Nanobody recognition of a Pseudomonas ester cyclase

The target was an ester cyclase from Pseudomonas, possibly one domain of the full protein. Its site combined helices, strands and loops, with aromatic and acidic side chains among them. The binder was a nanobody of 117 residues.

Target sequence: MTDQHRTLIQEWADSWSTPSKQRFLEIFSSDCRYEDVAAGQLMRGKHELGDFFDLIREALPDFKVVSDLISLGEYGGTIQWHMTGTHRGELFGYPATAREIRVRGVCVIGIQGDEIVECTDYYDMKTFYCQLGFDSN

Starting nanobody: EVQLVESGGGLVQPGGSLRLSCAASGGTSRINVFGWFRQAPGKEREFVAAIRVSLGITAYADSVKGRFTISADNSKNTAYLQMNSLKPEDTAVYYCAKVRRWRYSDWGQGTLVTVSS

Computed backbone of the complex, before any changes:
């Protein structure tokens, strides 16, 4: 059970790091809830989540999520990660900058059976914007 | 559905200033990003500035940095573009836009800015 949860949580990072939308979506339940807290985006179900995946891959074609530490619980776990990529397309209303990012974060993952049912992703949006060359007012 | 109404355009001499306003009504969104774009005759629409209201994070096109300032008043659901040191090259129809999910999907009708002697 815990080994299965660790494998599924690791696959969350690995599947984000490839261009395969099918591989990414197949680890989620059909009624999954996925929140990117820093971006202010909440996706319900695979259709909305797939659209979000496409947005990220279009904006950051070389996007990677690297697992740094997985902490397991009875009903899922957390993953500390860092993401990398090059900003090649419009992202959340901001035009491409050609700049690279390296940003740390954590995702809280809920699991039922062999599927992810809930994912809540936290990261430092100010560092992200600063790396892209944007400023605070 | 979000409706956007721009105001504040007009004729101004080079070196002058104008302040554009964009009032938004209707709809709600977790992300609250306003953008300003402009389109000169015979040219494609281009990005001018953006602000994520809750965070105060701004971006500017290189051609306007240091001269234009985007701001917002969340209580009025309004964004502003303060345009200083205006040049003839700034002549365009200026459009306000708002991100609904993760792309600009709501656009105003535009307000004309003419910079001429």
């Amino acid at each position: 059970m815990t080994d299965q949860h660790r494998t599924l949580i690791q696959e969350w990072a690995d599947s984000w790091s490839t261009p395969s939308k099918q591989r990414f979506l197949e680890i989620f339940s059909s009624d999954c809830r996925y929140e990117d807290v820093a971006a202010g985006q909440l996706m319900r179900g695979k259709h909305e989540l797939g659209d979000f995946f496409d947005l990220i891959r279009e904006a950051l074609p070389d996007f990677k999520v690297v697992s740094d530490l997985i902490s397991l619980g009875e009903y899922g776990g957390t993953i500390q990660w860092h993401m990398t990529g090059t900003h090649r397309g419009e992202l959340f209303g901001y035009p491409a900058t050609a700049r690279e990012i390296r940003v740390r974060g954590v995702c809280v993952i809920g699991i039922q059976g062999d599927e992810i049912v809930e994912c809540t992703d936290y990261y430092d949006m100010k560092t992200f914007y600063c790396q892209l060359g944007f400023d605070s007012n | 559905e979000v409706q956007l109404v721009e105001s504040g355009g007009g004729l101004v001499q080079p070196g002058g200033s104008l302040r554009l306003s964009c009032a938004a009504s209707g709809g709600t969104s977790r992300i609250n990003v306003f953008g300003w774009f402009r389109q000169a005759p015979g040219k494609e629409r281009e990005f001018v500035a953006a602000i994520r209201v809750s965070l105060g994070i701004t971006a500017y096109a290189d051609s306007v940095k240091g001269r234009f300032t985007i701001s917002a008043d969340n209580s009025k659901n309004t964004a502003y573009l303060q345009m200083n040191s205006l040049k003839p090259e700034d002549t365009a129809v200026y459009y306000c836009a708002k991100v609904r999910r993760w792309r600009y999907s709501d656009w105003g009708q535009g307000t004309l800015v003419t910079v001429s002697s």

Residues are numbered sequentially along each chain, not by an antibody scheme. All structures and binding effects described here came from computation, and none from a laboratory measurement.

The first round tried A59T in CDR2, and with this swap binding was predicted to be poorer. Ala59 had rested against the target's Tyr94 and Phe134. Threonine kept both contacts, but the binder's Ala50 lost touch with Tyr94, suggesting that a branched side chain crowded this aromatic patch.

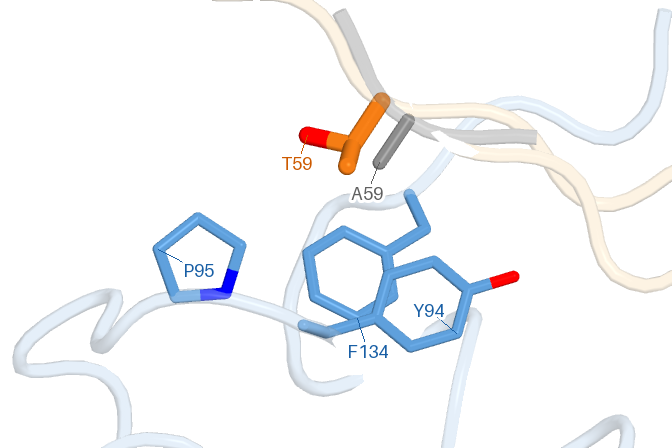
A59T beside the target's Tyr94, Pro95 and Phe134, with the old side chain gray, the new one orange and target residues blue. Here and below, any dashes link polar atoms that lie close in one sampled model; the description keeps to bonds found in a majority of the models.

For the R30E variant, predicted affinity held steady. Arg30 in CDR1 had formed a salt bridge with the target's Glu35 and lain against Gly40. Glutamate only grazed Gly40, and the binder's Ile31 and Ile57 lost contact with Phe92 and Tyr94, respectively. The salt bridge apparently contributed little, and the starting design was retained.

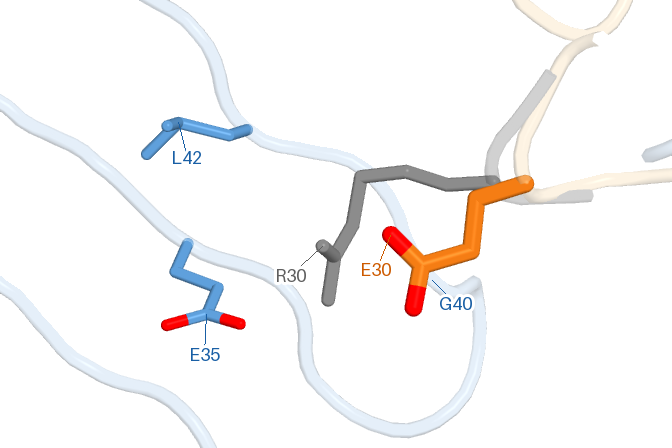
R30E with the target's Glu35, Gly40 and Leu42.

Introducing I57S+T58M into CDR2 left the expected affinity about the same. Ser57 kept the backbone hydrogen bond to the target's Tyr94 but lost isoleucine's packing against that residue and Ser136, while Met58 spread over Asp135, Ser136 and Asn137. Elsewhere, the binder's Leu55 gained a backbone hydrogen bond to Lys126, and Trp102 left Met43. Gains may have offset losses, and neither swap was kept.

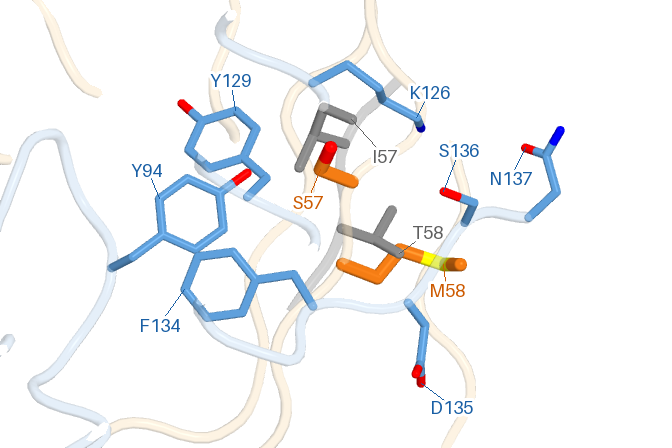
I57S+T58M among the target's Tyr94, Tyr129 and the stretch from Phe134 to Asn137.

When T58L was made, binding was predicted to be better, and this became the best design so far. Both threonine and leucine held the target's Asp135 through a hydrogen bond between backbones, which needs no particular side chain. The contacts did not explain the gain.

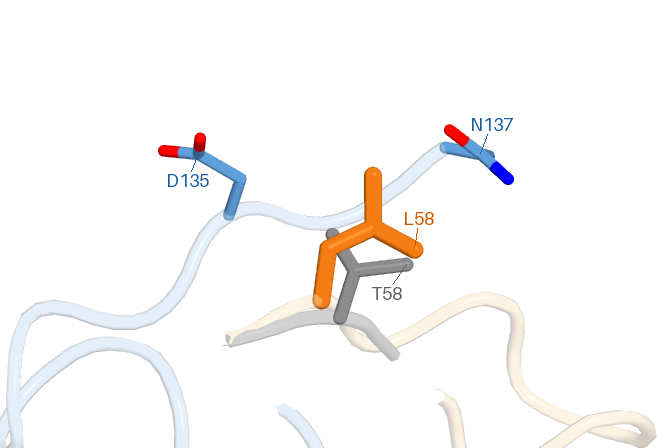
T58L near the target's Asp135 and Asn137.

For the R30M+W102R variant, modelled affinity declined. Met30 traded the Glu35 salt bridge for contact with the target's Gly40. In CDR3, Trp102 had covered the target's Gln41, Asp51, Phe52, Leu55 and Phe92, whereas arginine reached Met43, Phe52 and Leu55. The binder's Arg101 also lost a hydrogen bond to the Leu42 backbone. A charge among nonpolar residues may have been costly, but neither swap was tried alone.

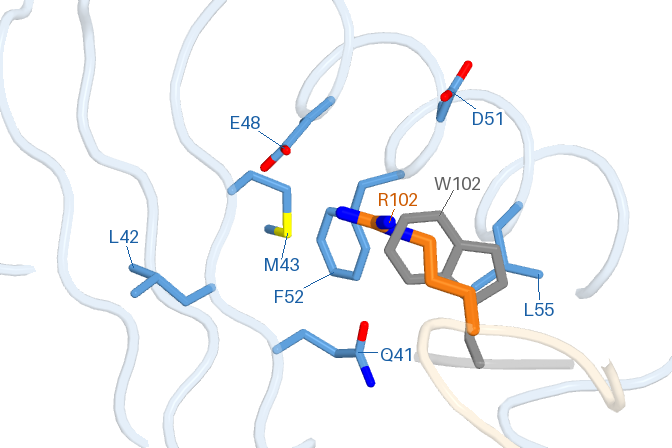
W102R with the target's Gln41, Met43, Asp51, Phe52 and Leu55.

Introducing I57N sharply lowered the predicted affinity. Ile57 had nestled among the target's Tyr94, Tyr129, Phe134 and Ser136. Asparagine kept the backbone bond to Tyr94 and added a hydrogen bond to the Phe134 backbone, but packed only against Tyr129. Since serine had been tolerated alongside Met58, polarity alone was an incomplete explanation; the larger amide may have been harder to accommodate among the rings.

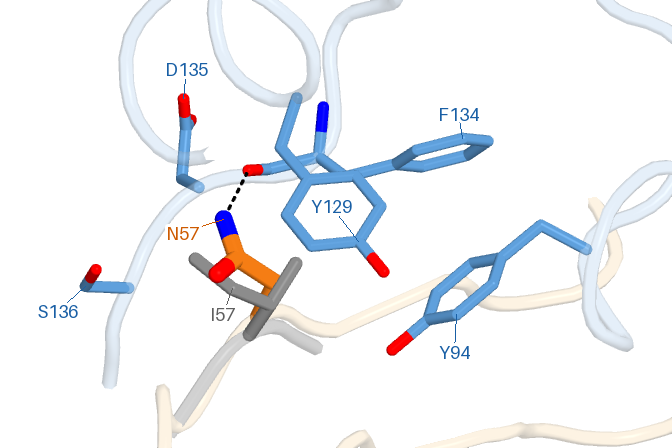
I57N amid the target's Tyr94, Tyr129, Phe134 and Ser136.

With R30T, binding was expected to be comparable. Threonine replaced the salt bridge to the target's Glu35 with a hydrogen bond to the Gly40 backbone. As with glutamate, the position seemed not to need a positive charge, though Arg30 stayed in the design.

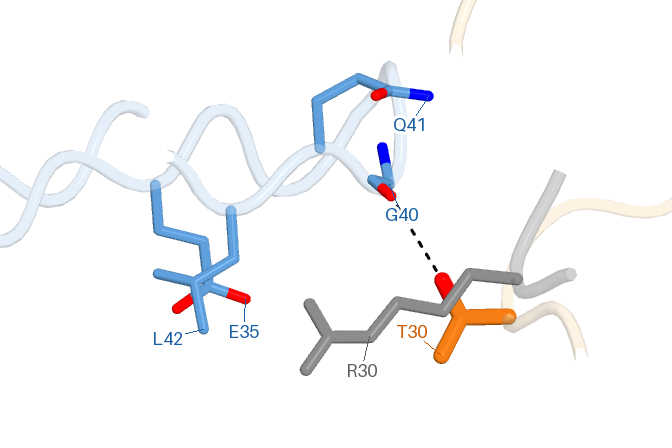
R30T alongside the target's Glu35, Gly40, Gln41 and Leu42.

For the A59V variant, predicted affinity fell steeply. Alanine had fitted against the target's Tyr94 and Phe134, but with valine the nanobody could not be placed reliably. Valine and threonine both branch close to the backbone, so their shared decline pointed to a shortage of room.

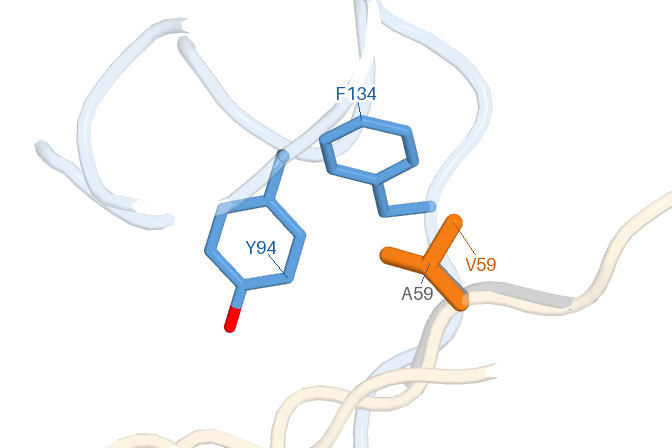
A59V next to the target's Tyr94 and Phe134.

Introducing A50S+R101L greatly lowered the expected affinity and left the binding arrangement uncertain. Ala50 in CDR2 had touched the target's Tyr94. Arg101 in CDR3 had made a salt bridge with Glu48, a backbone hydrogen bond to Gln41 and a hydrogen bond to the Leu42 backbone. Serine put a hydroxyl at a nonpolar contact and leucine removed a charge partner, so either could have been responsible.

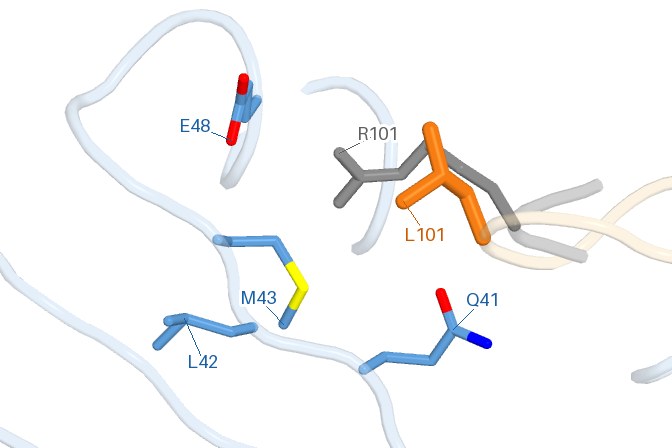
R101L with the target's Gln41, Leu42, Met43 and Glu48.

When I31L+I57V was made, binding was predicted to improve, and the pair joined Leu58 in the best design so far. Ile31 in CDR1 had only brushed the target's Ala39, Gln41 and Phe92, whereas leucine settled against Phe92. Val57 gave up Ser136 but kept the backbone bond to Tyr94 and the packing with Tyr94, Tyr129 and Phe134. A closer nonpolar fit was plausible, although the credit could not be divided.

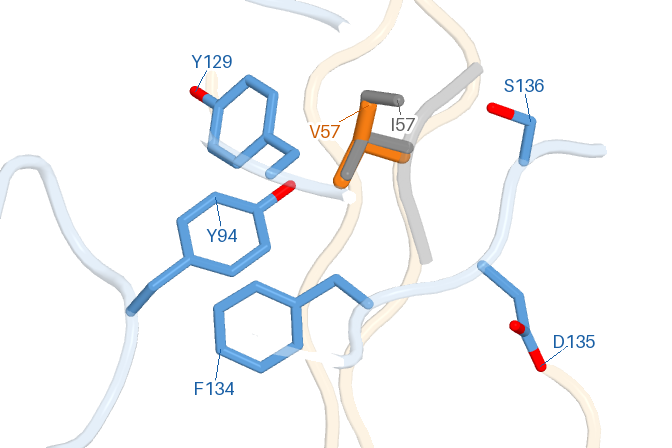
I57V among the target's Tyr94, Tyr129, Phe134 and Ser136.

For the W102T variant, computed affinity held steady, and the swap was not adopted. Tryptophan had spanned the target's Gln41, Met43, Asp51, Phe52, Leu55 and Phe92, while threonine touched only the target's Leu55. A broad footprint thus need not mean a large contribution. The earlier decline with R30M+W102R probably involved more than the loss of the ring.

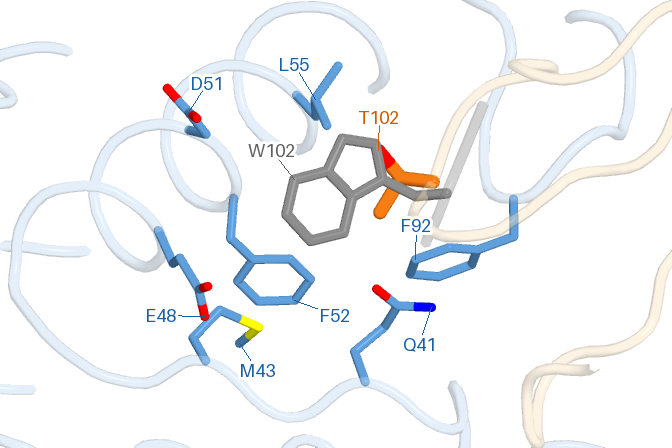
W102T facing the target's Gln41, Met43, Asp51, Phe52, Leu55 and Phe92.

Introducing Y104V into CDR3 lowered the predicted affinity drastically, and no dependable model of the complex emerged. Tyr104 had lain against the target's Glu90 and Gly93 and hydrogen bonded to the Gly93 backbone. Glycine leaves the main chain exposed to a flat ring, and valine probably lacked the reach and shape to substitute.

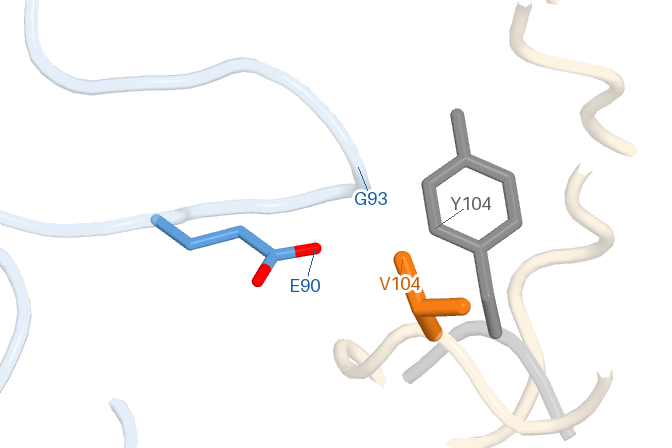
Y104V beside the target's Glu90 and Gly93.

With Y104Q, binding was expected to be much poorer. Glutamine can form hydrogen bonds, yet it found no lasting contact to replace those of tyrosine with the target's Glu90 and Gly93. The binder's Trp102 gained contacts with Gln41 and Glu48, and Arg103 with the target's Leu55, apparently without compensating. Polarity alone seemed insufficient here.

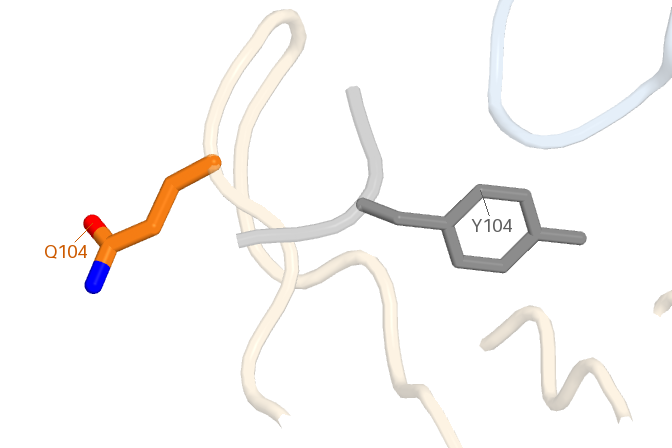
Y104Q with the old binder laid onto the new pose and no target residue near enough to draw.

For the A50F variant, modelled affinity dropped sharply. Alanine had touched only the target's Tyr94, and phenylalanine reached Tyr129 and Phe134 as well. However, the binder's Val33 lost Tyr94, Leu31 lost Phe92 and Arg30 lost its bridge to Glu35. The added ring may have wedged CDR1 away from the target.

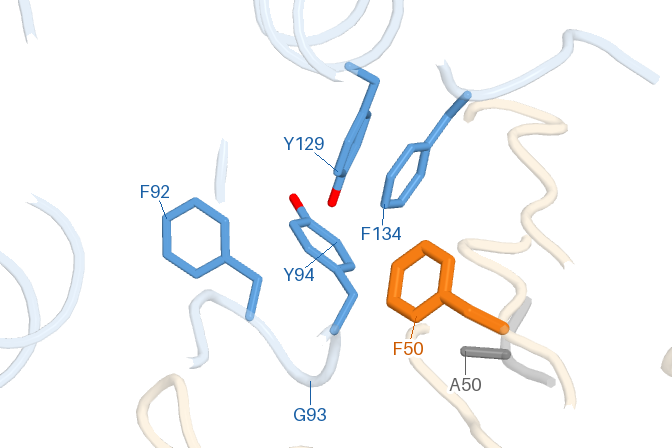
A50F with the target's Phe92, Tyr94, Tyr129 and Phe134.

Introducing Y104K greatly reduced the predicted affinity and left the nanobody's placement in doubt. Lysine might in principle have paired with the target's Glu90, but it offered no flat face for Gly93. Together with valine and glutamine, it suggested that tyrosine's ring, perhaps aided by its hydroxyl, was what suited this loop.

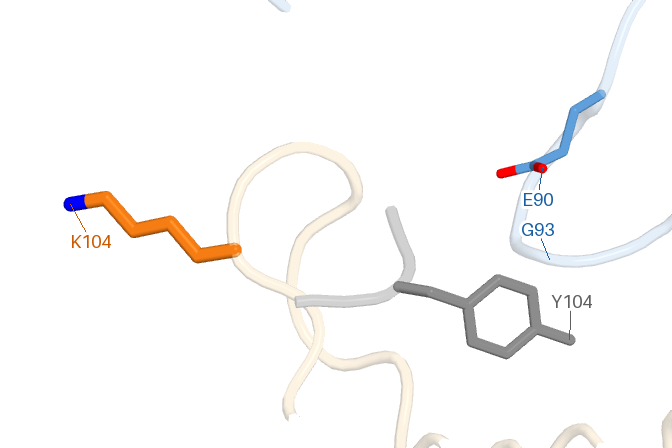
Y104K laid onto the earlier design's pose, near the target's Glu90 and Gly93.

When S54D was made in CDR2, binding was predicted to be better, and the swap entered the best design so far. Neither serine nor aspartate touched the target consistently, so contacts offered no explanation. An effect on loop shape or longer-range electrostatics was possible.

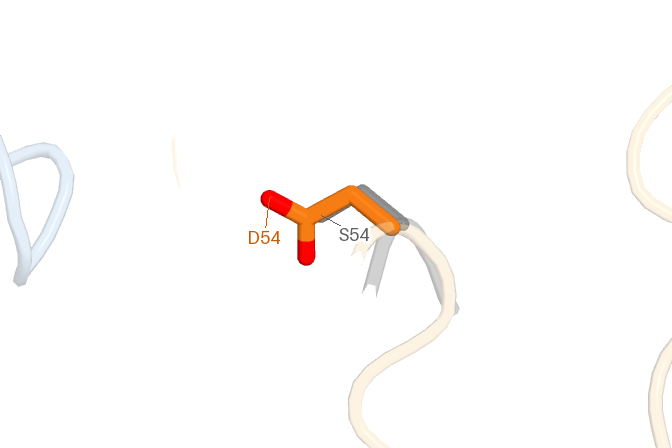
S54D, with no target residue close enough to be drawn.

For the L31Y variant, expected affinity declined. Leucine had rested on the target's Phe92, but tyrosine lay against Gly40 instead. The binder's Arg30 lost its contacts with Glu35 and Gly40, and Arg52 lost a hydrogen bond to Tyr129. The ring was probably too bulky for leucine's place, and Leu31 was retained.

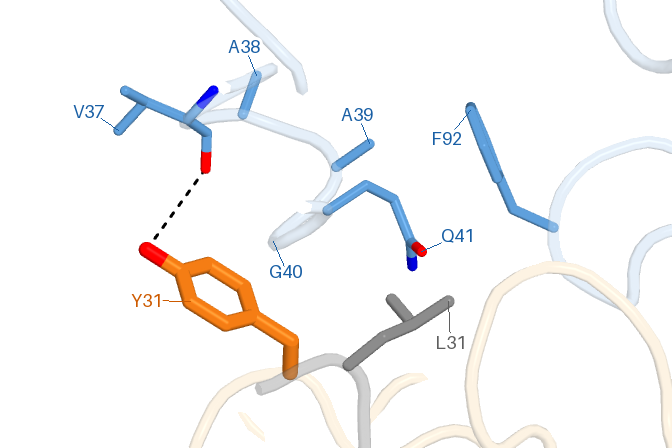
L31Y near the target's Ala39, Gly40, Gln41 and Phe92.

The best design overall carried I31L+S54D+I57V+T58L. It was predicted to bind far better than the starting nanobody, with a confidently modelled interface.

Final nanobody: EVQLVESGGGLVQPGGSLRLSCAASGGTSRLNVFGWFRQAPGKEREFVAAIRVDLGVLAYADSVKGRFTISADNSKNTAYLQMNSLKPEDTAVYYCAKVRRWRYSDWGQGTLVTVSS

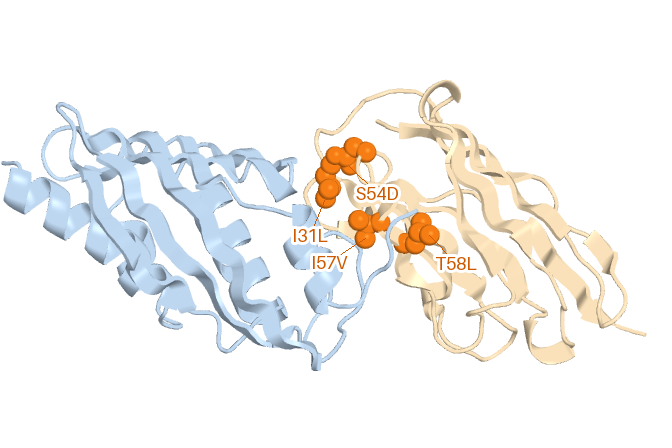
The whole final complex, with the target pale blue, the binder pale orange and side chains that differ from the start as orange spheres.

Against this target, the predictions favored a close nonpolar fit around its Tyr94, Tyr129 and Phe134. On the binder, that meant small alanines at 50 and 59 and a compact aliphatic residue at 57, where valine did well together with Leu31 against Phe92. They also favored Tyr104 over the target's Glu90 and Gly93, and, for reasons the contacts left open, Asp54 and Leu58.

Around this core, the binder's Gly56 and Leu58 paired with the backbone of the target's Asn137 and Asp135, Arg52 bonded to Ala38, Tyr94 and Tyr129, and Arg101 and Arg103 met Glu48 and Glu58, though these interactions were not tested in isolation. Binder positions 30 and 102 tolerated the single swaps tried, despite their conspicuous contacts. The predictions argued against bulk at 50, branching at 59, asparagine at 57, tyrosine at 31, the pairs R30M+W102R and A50S+R101L, and every replacement tried for Tyr104.